# Mutating a nanobody against a HIT family protein

The target is a HIT family protein from Mycoplasmatota.

Target sequence: MKKKNNDSIFSKIIRREVPSRIAYEDKNVIVIWDIDQTHKDHLLSIWKEEYVNLFDLPAHKIKKYFKITAKFAKKFIKNNGYKAFKILMNNGVEANQVVMHCHIHIFPF

Starting nanobody (numbered sequentially, like the target): QVQLQESGGGLVQAGGSLRLSCAASGTISNVYSTGWYRQAPGKQREWVAGIDDDGDTSYADFVKGRFTISRDNAKNTVFLQMNSLKPEDTAVYYCNRQEFNSGGGDEPWGKGTQVTVSS

The predicted pose of the binder on its target:
Amino acid sequence: MKKKNNDSIFSKIIRREVPSRIAYEDKNVIVIWDIDQTHKDHLLSIWKEEYVNLFDLPAHKIKKYFKITAKFAKKFIKNNGYKAFKILMNNGVEANQVVMHCHIHIFPF
Amino acid sequence: QVQLQESGGGLVQAGGSLRLSCAASGTISNVYSTGWYRQAPGKQREWVAGIDDDGDTSYADFVKGRFTISRDNAKNTVFLQMNSLKPEDTAVYYCNRQEFNSGGGDEPWGKGTQVTVSS
């Protein structure tokens, strides 16, 4: 299940084939503003390697992914005067996962 | 407003070295990280290396230990030391800051600095 996500919208964003508003990028993660800003500053932390969700992602990569995401989110919240945030990851279609490429939502409050 | 200037590019033989600079003026307090990017003719711009506000660094796989990103906080300058250069490293190199600002992510790219590696 970890083969070929190069057709996902996130893979295209990582390759710069589709434009996005990028907040952060390193070897493993790119953080972007979600196109739908119904929740102000709704961000997506996207794992760059082509894994579908947490059922796919090995434990040592889950640790790294969460560390990077949490570090970014905490600093974003502090720098922009927010008080709190949620993170959310949908894992599987029954949990409303639509894009089959690992991504964590960040919602500031 | 922070202004970024890339410099240090040039023509170099394969196997050679260059040191790129990304000098910032003004306030940089809202910058989470600084990244180096490159774009060869007819190709997409790609991320090369990054350094965050804690000094943690990361590199694209194609770097393979050849490049080192560093920062001199006293001069608000980020460097990319490029060693063992190959012809495929030929590109315009850009630096860009990654900001924490609400509504960010739309900052225009600068002119960059040309790196040309001859065989």

All structures and binding effects described here were predicted by computation, and none was measured.

## Step 1: D52Y

Asp52, in the nanobody's CDR2, formed a salt bridge with Lys71 on a target helix. Replacing it with tyrosine was computed to be unfavorable, and the starting design remained the incumbent. The variant could not be placed reliably on the target, probably because a bulky, neutral ring cannot stand in for a carboxylate beside lysine.

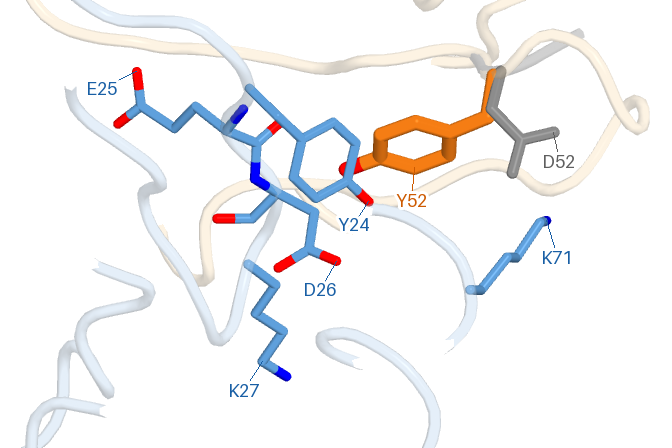
D52Y laid onto the earlier design's pose, with the old side chain gray, the new one orange, and target residues, including Tyr24 and Lys71, blue. In every panel, a dashed line is a polar contact in that particular model; only those that persist from model to model count as bonds in the text.

## Step 2: S58N/D106L

Ser58 in CDR2 hydrogen-bonded to the backbone of target Lys27, while Asp106 in CDR3 lay against target Arg21 in a salt bridge. Predicted affinity was higher with the two mutations, making this the incumbent.

Asn58 kept the hydrogen bond and added contact with target Asp26. Leu106 gave up the salt bridge but rested against target Ile22, bonding with it backbone to backbone. Nanobody Ser102 gained a backbone bond to Arg21, though some CDR1 and CDR2 packing was lost. The new contacts may have outweighed the losses, but neither mutation was tested alone.

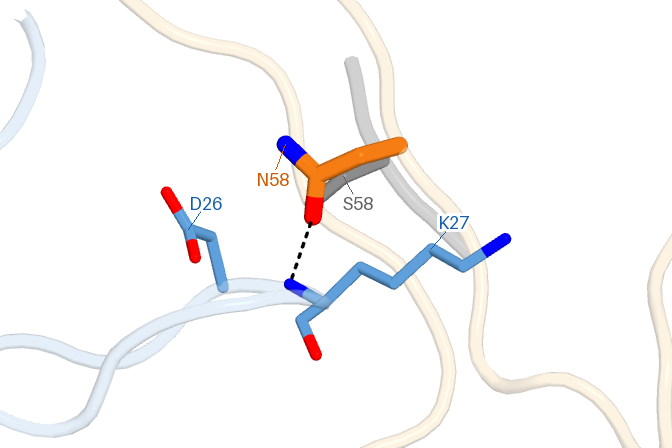
S58N with target Asp26 and Lys27.

## Step 3: Y32H/G104S

Tyr32 in CDR1 sat against target Tyr24, Lys71 and Lys75, and the backbone of Gly104 in CDR3 bonded to target Arg21. This pair lowered predicted affinity and was dropped.

His32 only grazed target Asn79, Ser104 hardly reached Arg21, and nanobody Ser102 lost its own bond to that arginine. Histidine may be too small and polar to replace the tyrosine, and serine may have altered the loop's shape.

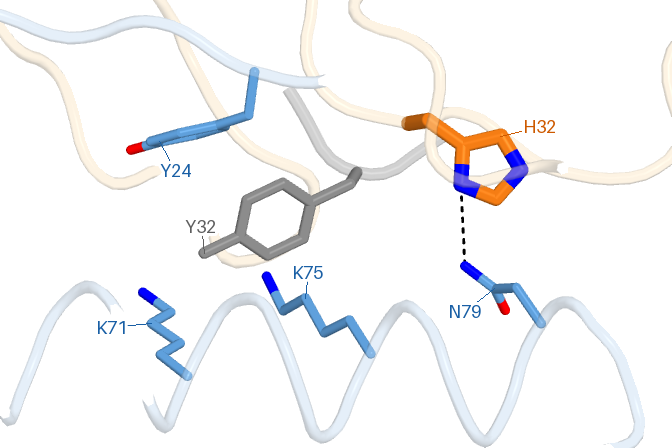
Y32H with target Tyr24, Lys71, Lys75 and Asn79.

## Step 4: G104L/L106K

Both CDR3 residues held the same target loop, Gly104 at Arg21 and Leu106 at Ile22. The mutations were computed to be strongly unfavorable, so the incumbent stayed. No dependable binding arrangement emerged. Leucine could have crowded a turn that suits glycine, while lysine would bring positive charge near Arg21.

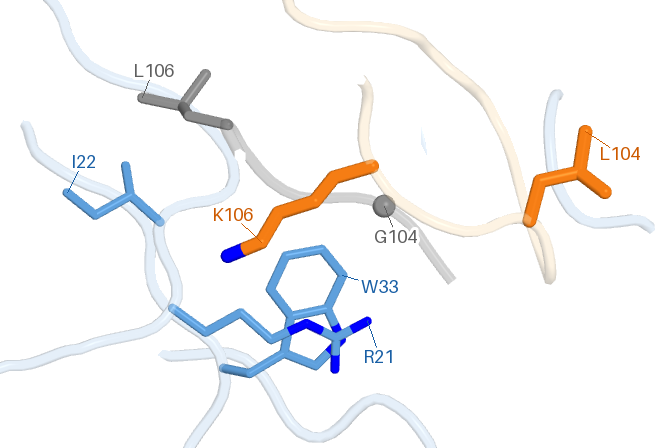
G104L/L106K laid onto the earlier design's pose, with target Arg21, Ile22 and Trp33.

## Step 5: G105L

Gly105 in CDR3 only brushed target Ile22 and Trp33. With leucine there, predicted affinity was lower, and the mutation was discarded.

Leu105 took over the packing and backbone bond to Ile22 that nanobody Leu106 had supplied, and Gly104 lost its bond to target Arg21. The loop seems to have slipped along by a residue, relocating an existing contact at the cost of another.

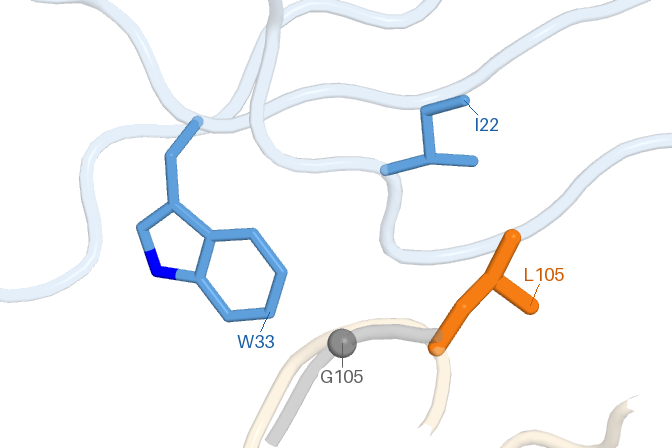
G105L with target Ile22 and Trp33.

## Step 6: N30Y/S102Y

Asn30 in CDR1 had no consistent partner. Ser102 in CDR3 bonded to target Asp41 and, through its backbone, to target Arg21 and Asn80. Predicted affinity was essentially unchanged, and the incumbent was retained.

Tyr30 leaned on target Asn79, and nanobody Tyr32 and Ser33 recovered some packing. Tyr102 made no lasting contact, however, and nanobody Phe100 and Gly104 lost backbone bonds. Gains in CDR1 may have offset losses in CDR3.

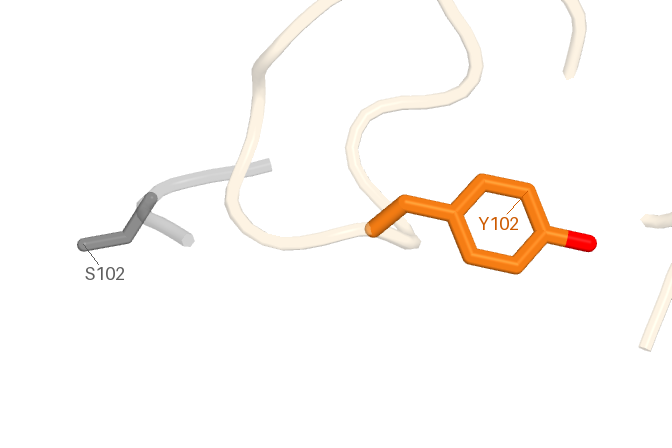
S102Y with the old binder laid onto the new pose and no target residue near enough to draw.

## Step 7: N30S/S33T

In CDR1, Asn30 lacked a steady contact and Ser33 just skimmed target Tyr24. Together these mutations gave a much lower predicted affinity and were rejected. The modelled complex was too uncertain to interpret, and the sparse original contacts do not explain the drop. Threonine's extra methyl might fit poorly beside Tyr24.

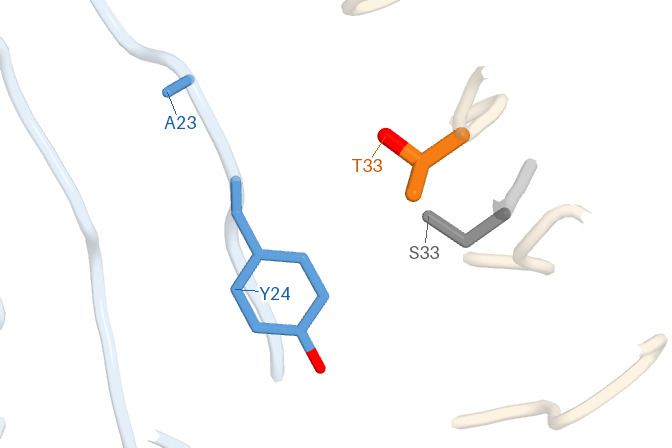
S33T with target Ala23 and Tyr24.

## Step 8: D52E/D53Y

These CDR2 aspartates formed salt bridges, Asp52 with target Lys71 and Asp53 with target Lys75. Mutating both was computed to be very unfavorable, leaving the incumbent in place. The variant had no well-defined position on the target. Tyrosine removed a charge facing the lysine-rich helix, and glutamate, although still acidic, may have had the wrong reach.

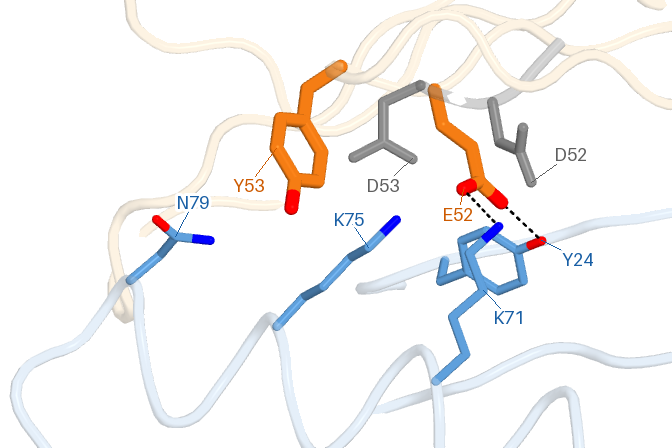
D52E/D53Y with target Tyr24, Lys71, Lys75 and Asn79.

## Step 9: F100A

Phe100 in CDR3 touched target Tyr24, Phe72, Lys75 and Phe76, with a backbone bond to target Asn80. Trimming it to alanine was computed to be favorable, and the variant became the incumbent.

Ala100 lost Tyr24 but kept the helix contacts and the bond. Meanwhile, nanobody Tyr32 gained packing against Phe72 and a hydrogen bond to its backbone. Removing one ring apparently let another settle in: a hydrophobic patch does not always need a large side chain.

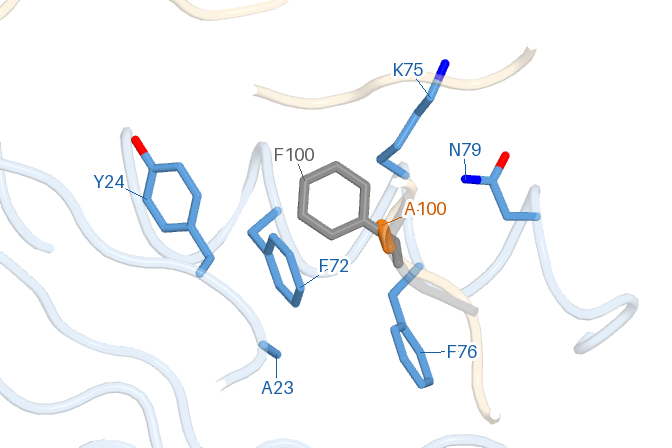
F100A with target Tyr24, Phe72, Lys75 and Phe76.

## Step 10: N101G

Asn101 in CDR3 made only glancing contact with target Trp33, Phe76, Asn79 and Asn80. Predicted affinity fell sharply with glycine, which was not kept.

Gly101 likewise touched little, but nanobody Tyr32 lost its bond to target Phe72, and Gly104 its bond to target Arg21. Asparagine may help shape CDR3, so that its value lies in positioning other residues.

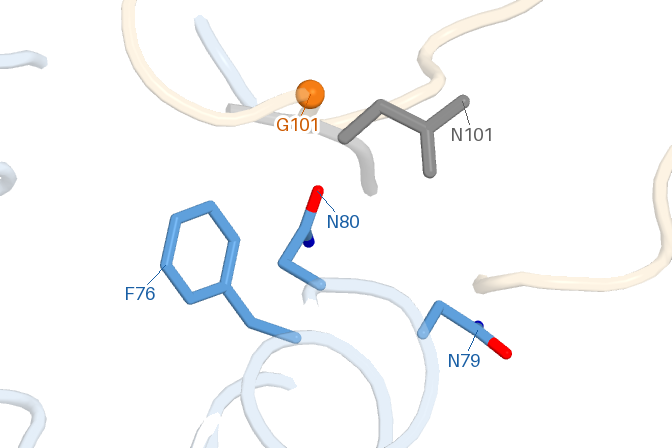
N101G with target Phe76, Asn79 and Asn80.

## Step 11: S33G/Q98Y

Ser33 in CDR1 and Gln98 in CDR3 rested on a target strand, at Tyr24 and Ala23 respectively. The double mutant had higher predicted affinity and took over as incumbent.

Gly33 had no regular contact, while Tyr98 lay against Tyr24 and hydrogen-bonded to the backbone of target Glu25. The nanobody's framework Tyr37 also gained a bond to Glu25. Tyrosine offers both a ring and a hydrogen-bond donor, and glycine may have made room for it, though their contributions were not separated.

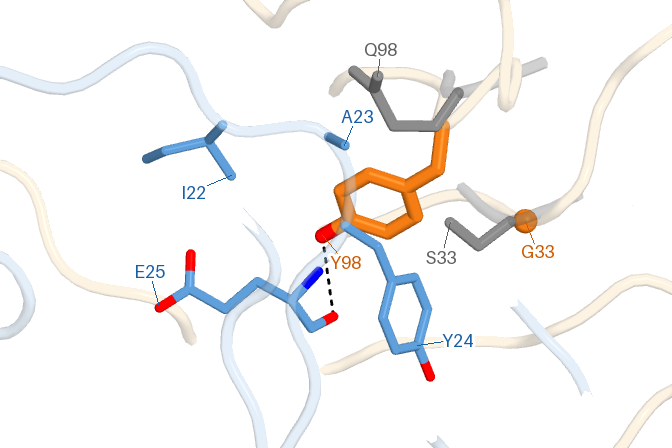
S33G/Q98Y with target Ile22, Ala23, Tyr24 and Glu25.

## Step 12: N101P/G103Y

Within CDR3, Asn101 lightly touched target Trp33, Phe76, Asn79 and Asn80, and Gly103 grazed target Arg21. The combination was computed to be highly unfavorable and was set aside.

Pro101 only brushed Asn80. Tyr103 gained a backbone bond to Arg21, but nanobody Tyr32 shifted from target Tyr24 and Lys71 toward Phe76, and nanobody Glu99 lost its backbone bond to Asn79. As in step 10, replacing Asn101 may have reshaped the loop, though Tyr103 could also be responsible.

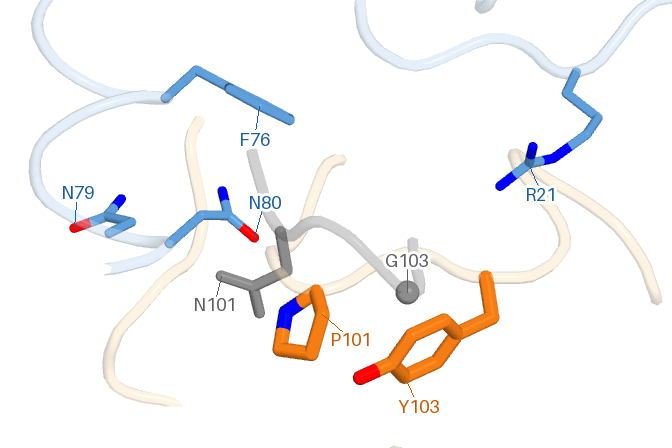
N101P/G103Y with target Arg21, Phe76, Asn79 and Asn80.

## Step 13: N58R/S102R

Nanobody Asn58 contacted target Asp26 and Lys27, bonding to the latter's backbone. Ser102 bonded to target Arg21, Lys40, Asp41 and Asn80. With arginine at both sites, predicted affinity was far lower, and the incumbent stood. No trustworthy complex was obtained. Long, positive side chains plausibly clashed with the nearby target lysines and arginine, despite the aspartates there.

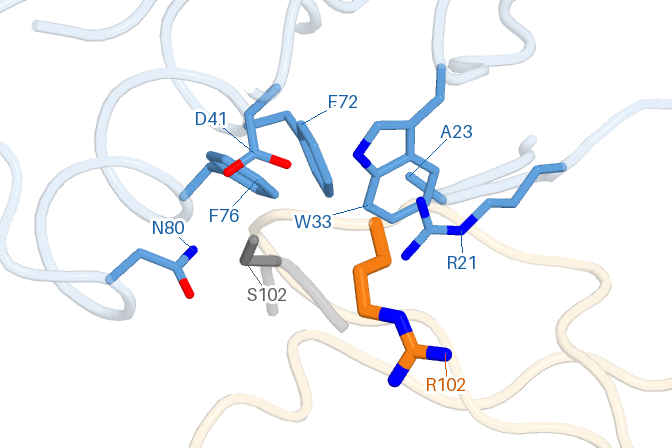
S102R laid onto the earlier design's pose, with target residues including Arg21, Asp41 and Asn80.

## Step 14: Y98F/S102D

In CDR3, Tyr98 engaged target Tyr24 and the Glu25 backbone, while Ser102 bonded to target Arg21, Lys40, Asp41 and Asn80. This variant was computed to be markedly unfavorable and went no further.

Phe98 still covered the strand but, lacking a hydroxyl, lost the hydrogen bond. Asp102 kept only faint contact with Arg21, perhaps repelled by Asp41. Nanobody Tyr32 and Glu99 also lost contacts with the helix. Either mutation could account for the decline.

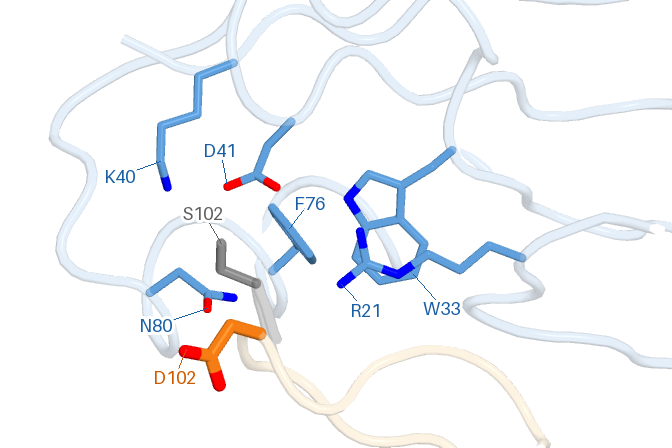
S102D with target residues including Arg21, Lys40, Asp41 and Asn80.

## Step 15: A100P

Nanobody Ala100 nestled against target Phe72 and Phe76, its backbone bonding to target Asn79 and Asn80. Proline was computed to be about neutral, so alanine stayed.

Pro100 preserved those interactions and added packing against target Lys75 and Asn79. Nanobody Asn30 and Asn101 gained bonds to Asn79 as Glu99 lost its own. The site appears to accept either compact side chain, and the extra contacts brought no clear predicted gain.

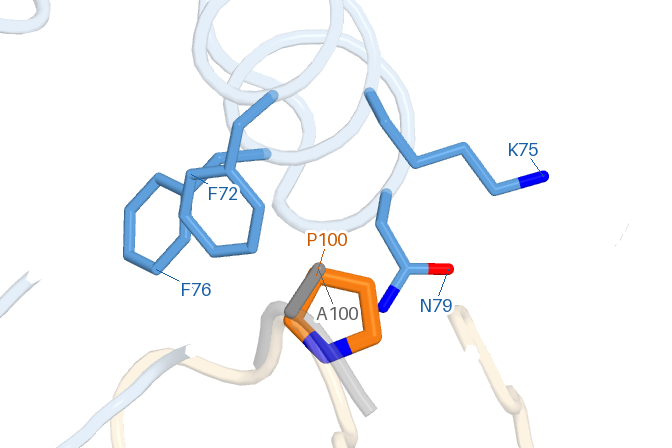
A100P with target Phe72, Lys75, Phe76 and Asn79.

## Step 16: Y32R

Nanobody Tyr32 lay among target Tyr24, Lys71, Phe72 and Lys75 and bonded to the Phe72 backbone. Arginine made predicted affinity much lower and was not adopted.

The nanobody was modelled in a different orientation, with Arg32 near the like-charged target Lys86. An aromatic site flanked by lysines is probably a poor home for a positive side chain.

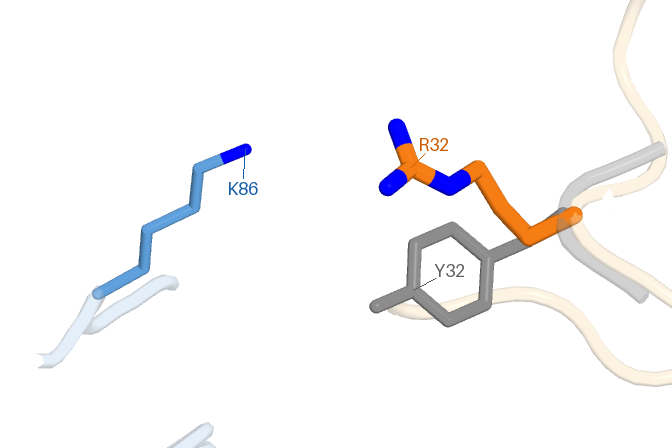
Y32R with the old binder laid onto the new pose, showing target Lys86.

## Step 17: Y32E/D52E

Nanobody Tyr32 bridged target Tyr24 and the helix at Lys71, Phe72 and Lys75, while Asp52 paired with Lys71. The two glutamates were computed to be strongly unfavorable, and the incumbent held. The variant's placement could not be settled. Negative charge near the lysines was apparently not enough: position 32 lost its ring, and position 52 gained length, as in step 8.

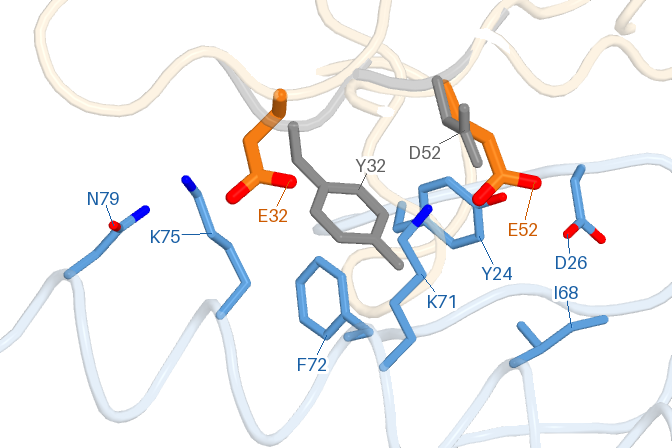
Y32E/D52E laid onto the earlier design's pose, with target residues including Tyr24, Lys71, Phe72 and Lys75.

## Step 18: Y98L/A100Y

In CDR3, Tyr98 contacted target Tyr24 and Glu25, and Ala100 sat on target Phe72 and Phe76, bonding to Asn79 and Asn80. Predicted affinity dropped steeply, and both mutations were discarded.

Leu98 touched target Ala23 and Tyr24 but made no bond to Glu25, and nanobody Tyr37 lost its bond there too. Tyr100 left the phenylalanines for Asn79, keeping the Asn80 bond. Both a missing hydroxyl at 98 and excess bulk at 100 would fit the earlier steps.

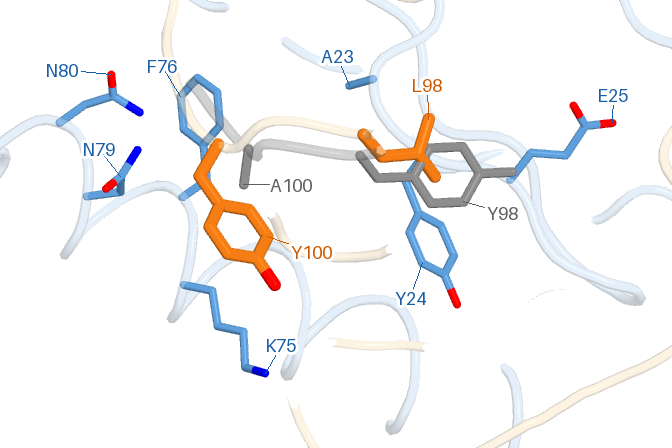
Y98L/A100Y with target residues including Tyr24, Glu25, Phe76 and Asn79.

## The resulting design

The best design was the incumbent from step 11, carrying S33G/S58N/Q98Y/F100A/D106L. Its predicted affinity was far higher than the starting nanobody's, and its interface was modelled with confidence.

Final sequence: QVQLQESGGGLVQAGGSLRLSCAASGTISNVYGTGWYRQAPGKQREWVAGIDDDGDTNYADFVKGRFTISRDNAKNTVFLQMNSLKPEDTAVYYCNRYEANSGGGLEPWGKGTQVTVSS

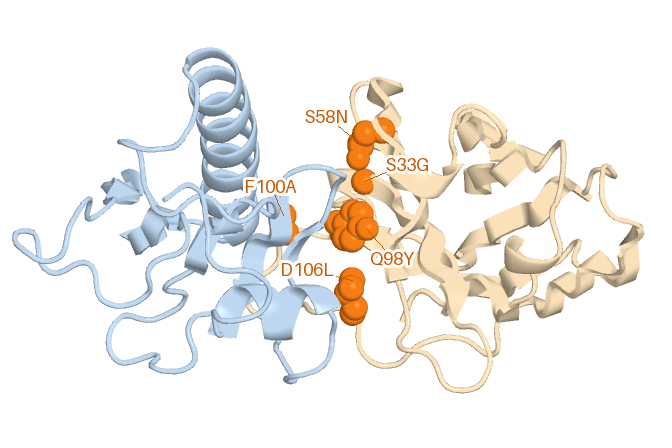
The whole final complex, with the target pale blue, the nanobody pale orange, and side chains that differ from the start as orange spheres.

## What the predictions favor against this target

At the target helix, the predictions favored tyrosine at nanobody position 32 and a compact alanine or proline at 100, against Phe72 and Phe76. They also favored short acidic side chains in CDR2, where Asp52, Asp53 and Asp54 all ended up paired with target Lys71.

Along target residues 24 to 27, the preferred combination was nanobody Tyr98, offering a ring and a hydroxyl, with Gly33 and Asn58. Framework Tyr37, Trp47 and Asp61 also held this stretch, and Gln44 touched target Arg16, but none of these was varied.

Near target Arg21 and Ile22, the predictions favored a CDR3 that retained Asn101, a small polar Ser102 and the glycines at 103 to 105, followed by hydrophobic Leu106.

They argued against replacing Tyr32, Asp52 or Asn101, enlarging those glycines, removing the hydroxyl at 98, putting a large ring at 100 or a charge at 102, and adding positive charge near the target's basic residues. Many of these lessons came from paired mutations, so the single-mutation evidence at positions 32, 52, 100, 101 and 105 is the firmest.